# Nanobody substitutions against a Sphingobacterium HTH luxR-type domain-containing protein

The target was an HTH luxR-type domain-containing protein from Sphingobacterium.

Target sequence: MLLNSDFEDIKMQIQKLHPDFFKRLSDKAIQKLTLLDQKYCTYLYLKMTTKQIAQALHVEPQSVRMFKYRLKQKFGLDKEVDLEDFLTNIK

Starting nanobody, numbered sequentially rather than by an antibody scheme: QVQLVESGGGLVQAGGSLRLSCVVSGSVSNIDYVGWYRQAPGKQRELVAAIFSDGGTDYVDSVKGRFTISKDNAKKTVYLQMNSLKPEDTADYFCNLQLDTLYNDSVWGQGTQVTVSS

All structures and binding outcomes described here came from computation, not measurement.

Trial 1. Introduced into the starting binder, F52Y/T101I/S106G was a predicted setback for binding. It added a hydroxyl in CDR2, and in CDR3 made position 101 more hydrophobic and removed the side chain at 106. Neither binder could be placed reliably on the target, so no contact explained the loss. The starting design remained the incumbent.

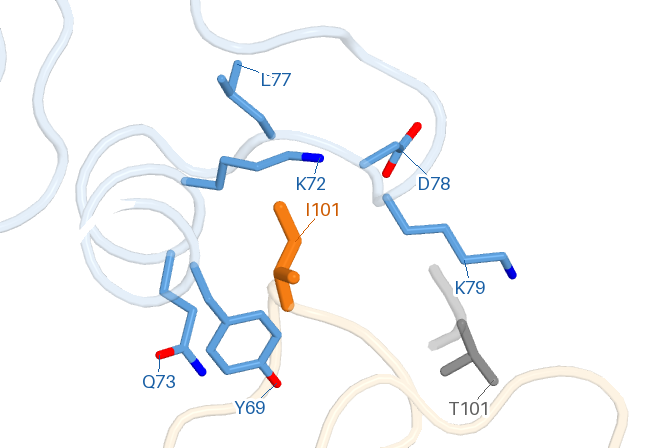
T101I (old side chain gray, new orange, target residues blue) with target Tyr69, Lys72 and Gln73, the old binder laid onto the new pose. In every panel, a dashed line is a polar contact in that particular model; some don't hold up in repeat predictions, and the text doesn't count them.

Trial 2. As for F52Y alone, the binder ended up binding worse in the prediction. The extra hydroxyl on this CDR2 ring was thus unfavorable by itself, although without a dependable pose the reason was unclear. The incumbent kept Phe52.

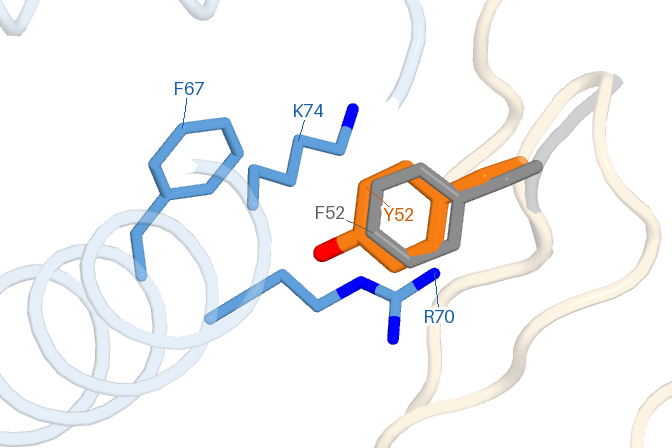
F52Y with target Phe67, Arg70 and Lys74, the old binder laid onto the new pose.

Trial 3. With L102F/Y103H, predicted affinity for the target worsened. The pair put an aromatic ring at CDR3 position 102 and a smaller, more polar ring next to it. The binding mode was still uncertain and offered no explanation, and both substitutions were dropped.

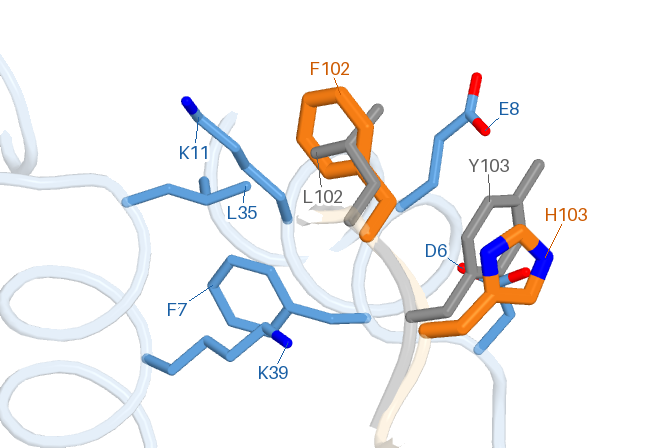
L102F/Y103H with target Phe7, Glu8, Leu35 and Lys39.

Trial 4. Here D32A/T101L/S106N was examined, and modelled binding was diminished. It removed a CDR1 charge and gave CDR3 a leucine and an amide. Again no trustworthy pose emerged, and the three effects could not be separated. The starting design stayed.

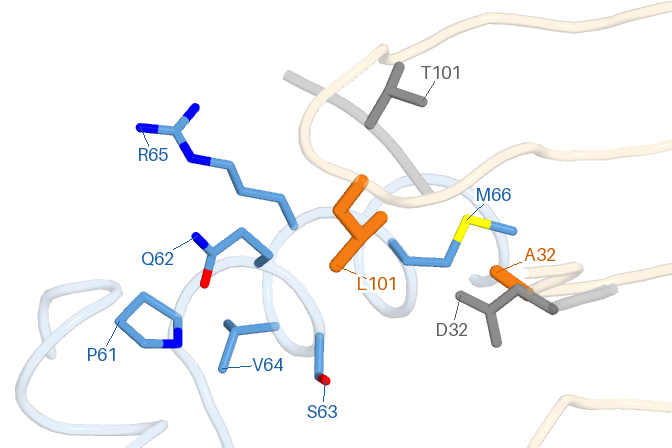
D32A and T101L with target Gln62, Ser63, Arg65 and Met66, the old binder laid onto the new pose.

Trial 5. D32E/D58Y was evaluated, and the result was predicted to be a far tighter binder than the incumbent. A well-defined pose appeared. In CDR1, Glu32 hydrogen-bonded to target Thr34 and lay against Thr34, Leu36 and Phe67, despite the like charge of target Asp37 nearby. In CDR2, Tyr58 rested on target Met66 and Tyr69. The longer acid may have supplied reach, and a ring probably suited that largely nonpolar helical surface better than aspartate, but neither was tested alone. This design became the incumbent.

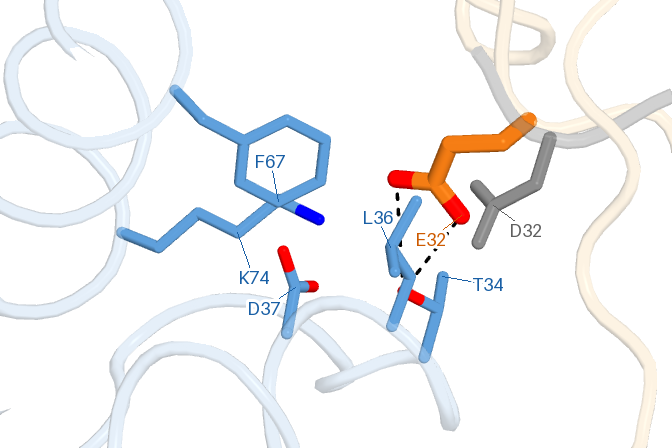
D32E with target Thr34, Leu36, Asp37 and Phe67.

Trial 6. Introduced into this binder, G56H/L102I was a neutral change for predicted binding. Gly56 in CDR2 had only grazed target Arg70, whereas His56 leaned on it and hydrogen-bonded to Gln73. In CDR3, Leu102 had brushed target Asn4, Glu8, Leu35 and Lys39; Ile102 sat against Glu8 and made a backbone hydrogen bond to Lys39. The added contacts brought no clear gain, and the pair was not kept.

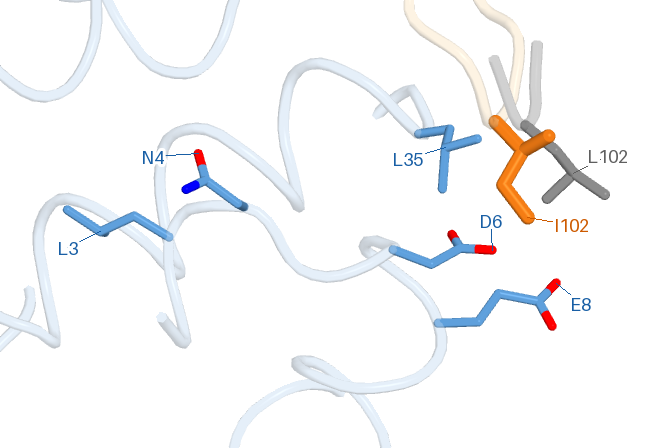
L102I with target Asn4, Glu8 and Leu35.

Trial 7. As for Y103N/N104D, the binder was expected to bind about as well as before. CDR3 position 103 lost its contact with target Asn4. Position 104 exchanged packing against target Leu57, and a hydrogen bond to its backbone, for packing and a salt bridge with Lys39, while binder Leu102 settled onto target Leu35. Gains and losses may have cancelled, and the incumbent stood.

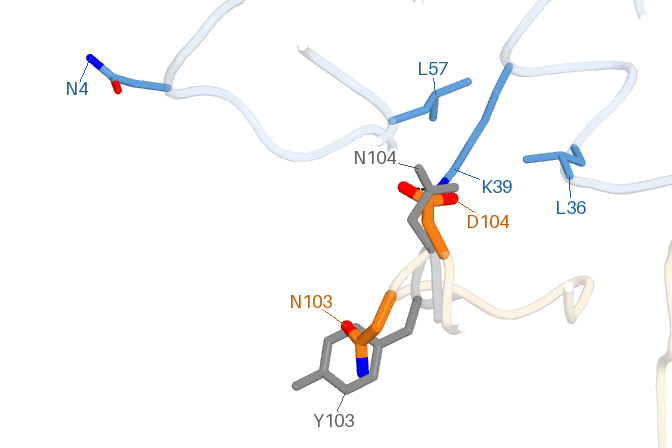
Y103N/N104D with target Asn4, Lys39 and Leu57.

Trial 8. With F52L/Y58F, computed affinity worsened sharply. In CDR2, Phe52 had nestled against target Met66, Phe67 and Arg70, and Tyr58 against Met66 and Tyr69. The variant had no reliable pose. Loss of the ring at 52, the hydroxyl at 58, or both could have been responsible, and neither substitution was carried forward.

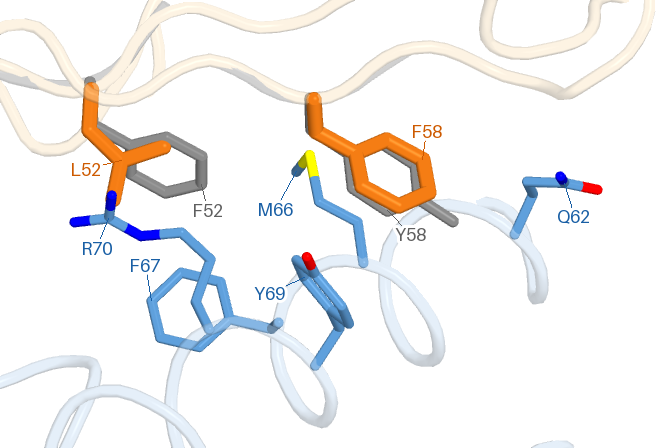
F52L/Y58F with target Met66, Phe67, Tyr69 and Arg70, the variant laid onto the earlier design's pose.

Trial 9. Here E32L/F52D was examined, and predicted binding was greatly diminished. The pose became uncertain. A leucine side chain could not make Glu32's hydrogen bond to target Thr34, and Asp52 would have put a charge where a ring had covered target Met66 and Phe67. Any attraction to target Arg70 apparently failed to compensate, and the pair was discarded.

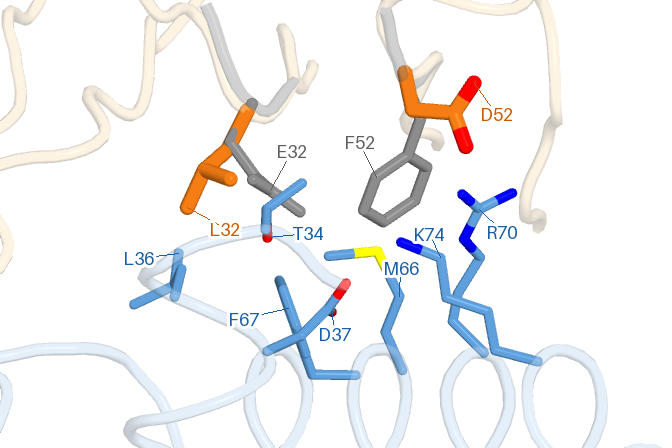
E32L/F52D with target Thr34, Met66, Phe67 and Arg70, the variant laid onto the earlier design's pose.

Trial 10. Y33E/Y58R was evaluated, and the result was modelled as a far looser binder than the incumbent. Tyr33 in CDR1 had lain against target Met66 and Phe67, sharing Met66 with binder Tyr58. Charged side chains probably suited this hydrophobic patch poorly, and no convincing pose remained. Both tyrosines were retained.

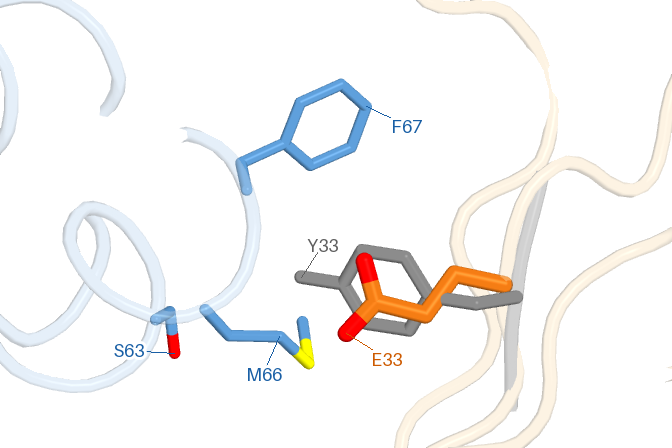
Y33E with target Ser63, Met66 and Phe67, the variant laid onto the earlier design's pose.

Trial 11. Introduced into the incumbent, Y58L/L102N was a large setback for predicted binding, and the variant could not be placed with confidence. Tyr58 had rested on target Met66 and Tyr69, while Leu102 made only glancing contacts. That suggested the missing ring as a cause, though the polar Asn102 could have contributed. Neither was kept.

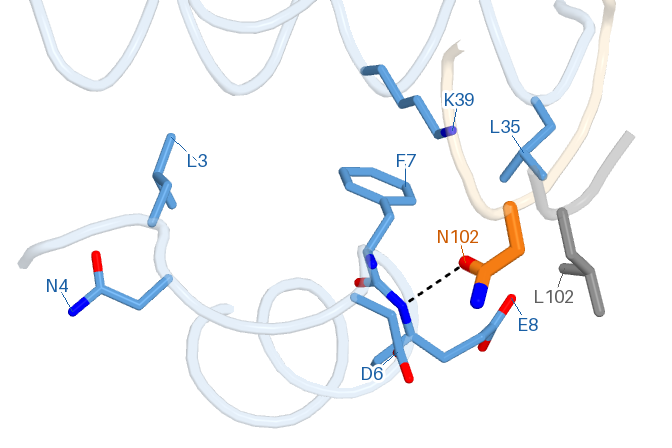
L102N with target Asn4, Glu8, Leu35 and Lys39.

Trial 12. As for F52V, the binder ended up binding far worse in the model. This single CDR2 substitution was enough to lose the defined pose. Valine is hydrophobic but short and branched, and probably could not span target Met66, Phe67 and Arg70 as the phenyl ring had. Phe52 stayed.

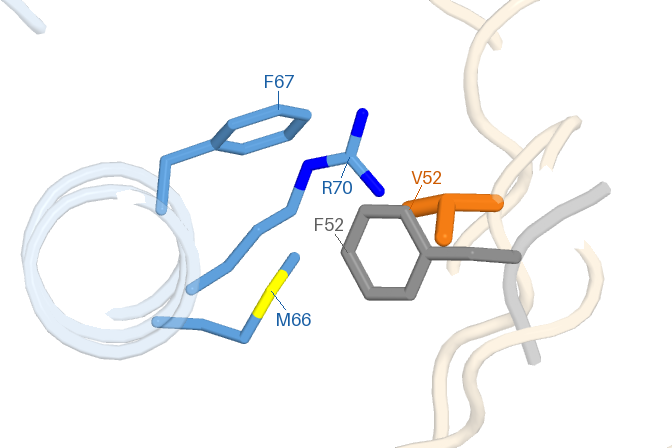
F52V with target Met66, Phe67 and Arg70.

Trial 13. With S106N, predicted affinity improved. Ser106 in CDR3 had made no lasting contact, whereas Asn106 hydrogen-bonded to the backbone of His58 in a target loop. The longer amide presumably reached a partner that serine could not. The same substitution had been part of the losing set in trial 4, but here it acted alone on a binder with a defined pose, and it joined the incumbent.

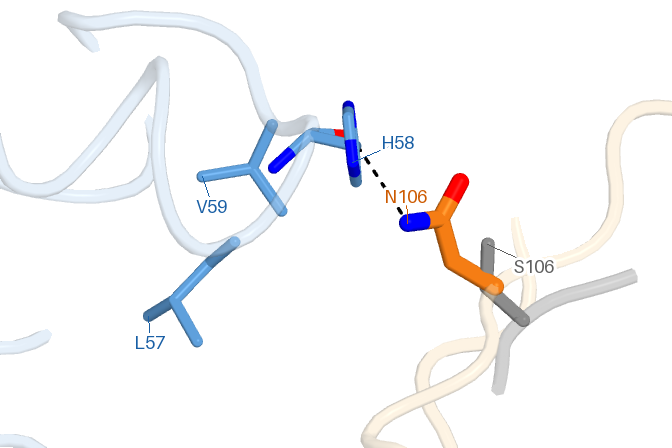
S106N with target Leu57, His58 and Val59.

Trial 14. Here F52G/L102M was examined, and computed binding was greatly diminished. Glycine removed the side chain that had met target Met66, Phe67 and Arg70, and methionine replaced a Leu102 that by then made backbone hydrogen bonds to target Asn4 and Lys39. No dependable pose survived. Given trial 12, position 52 was the likelier cause, and the incumbent was unchanged.

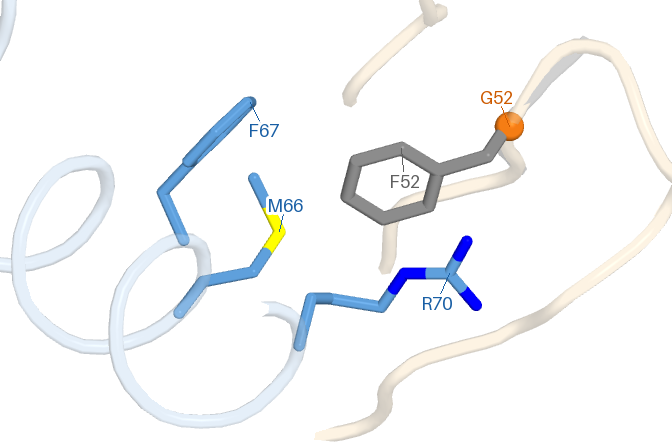
F52G with target Met66, Phe67 and Arg70, the variant laid onto the earlier design's pose.

Trial 15. L99Y/L102P/Y103S was evaluated, and the result was predicted to bind more tightly than the incumbent. All three sat in CDR3. Tyr99, like the leucine before it, only skimmed target Leu36. Pro102 kept the backbone hydrogen bond to target Lys39, lost the one to Asn4 and pressed against Leu35. Ser103 gave up the tyrosine's contact with target Asn4 and just reached Lys39, while framework Trp108 gained contact with target Glu60. Proline may have stiffened the loop in a useful shape, but no substitution was isolated. All three were carried forward.

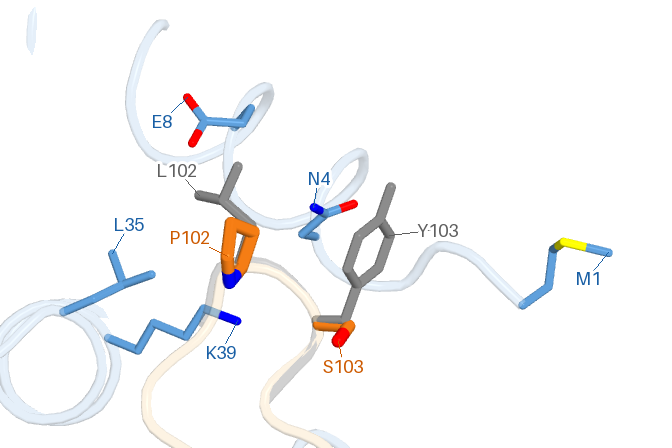
L102P and Y103S with target Asn4, Glu8, Leu35 and Lys39.

Trial 16. Introduced into this binder, F52W/Y58L was a large predicted setback. Both new CDR2 residues met the same target partners as the old ones. Elsewhere, binder Glu32 lost its hydrogen bond to target Thr34 and its contact with Phe67, and framework Tyr37 left target Glu60. New contacts from binder Gln98, Thr101 and Pro102 to target Val59, Lys39 and Glu8, respectively, did not make up for this. The altered side-chain shapes may have disturbed the wider fit, and the pair was rejected.

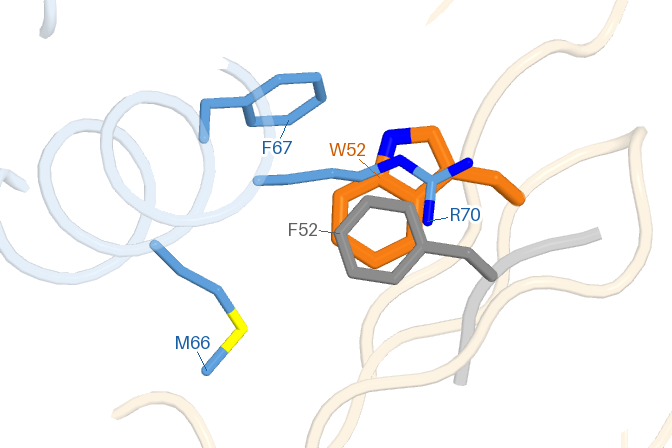
F52W with target Met66, Phe67 and Arg70.

Trial 17. As for Y33M/A50V, the binder was predicted to bind far worse. Tyr33 in CDR1 had touched target Met66 and Phe67, and Ala50 in CDR2 had touched Met66, but neither replacement held a steady contact. The pose shifted, parting binder Glu32, Tyr37 and Tyr58 from target Phe67, Glu60 and Tyr69, respectively. The lost ring, crowding by valine, or both may have unseated the binder. The incumbent stood.

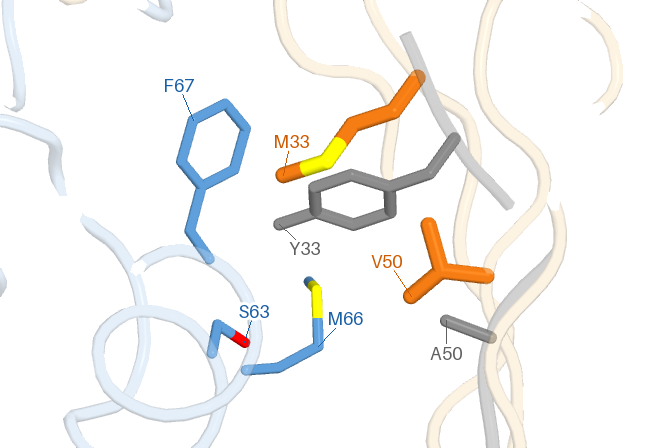
Y33M/A50V with target Ser63, Met66 and Phe67.

The best design was that of trial 15, carrying D32E/D58Y/L99Y/L102P/Y103S/S106N. It had a confidently modelled interface and was predicted to bind far better than the start.

Final sequence: QVQLVESGGGLVQAGGSLRLSCVVSGSVSNIEYVGWYRQAPGKQRELVAAIFSDGGTYYVDSVKGRFTISKDNAKKTVYLQMNSLKPEDTADYFCNLQYDTPSNDNVWGQGTQVTVSS

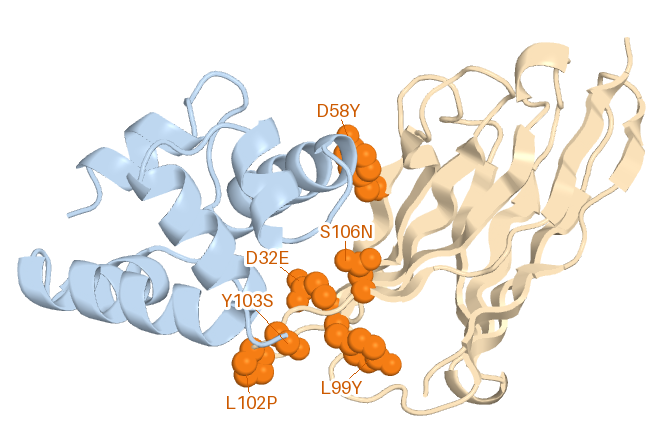
The whole final complex, with the target pale blue, the binder pale orange and the side chains that differ from the start as orange spheres.

The predictions favored aromatic cover for the target's helical patch of Met66, Phe67, Tyr69 and Arg70, supplied by binder Tyr33, Phe52 and Tyr58 alongside a small Ala50. The evidence was firmest for Phe52, since every variant replacing it fared worse, including two single substitutions. Around this core, the preferred design had Glu32 hydrogen-bonded to target Thr34 and Asp54 in a salt bridge with target Arg70. Framework Tyr37, Leu47 and Trp108 together met target Glu60, Gln62, Ser63 and Met66, though these binder residues and Asp54 were never varied.

In CDR3, the predictions favored polar side chains able to reach the target backbone, most clearly Asn106 to target His58. Binder Asp100 did likewise with target Leu35 and Leu36, and Asn104 with target Leu57, while Gln98 and Pro102 lay against target Leu36 and Leu35, respectively. Positions 102 to 104 tolerated several changes, although extra contacts did not always help. The predictions argued against shrinking, enlarging or adding polarity to Phe52, and against combinations that replaced Tyr33 or Tyr58, whether with charged or with other hydrophobic side chains.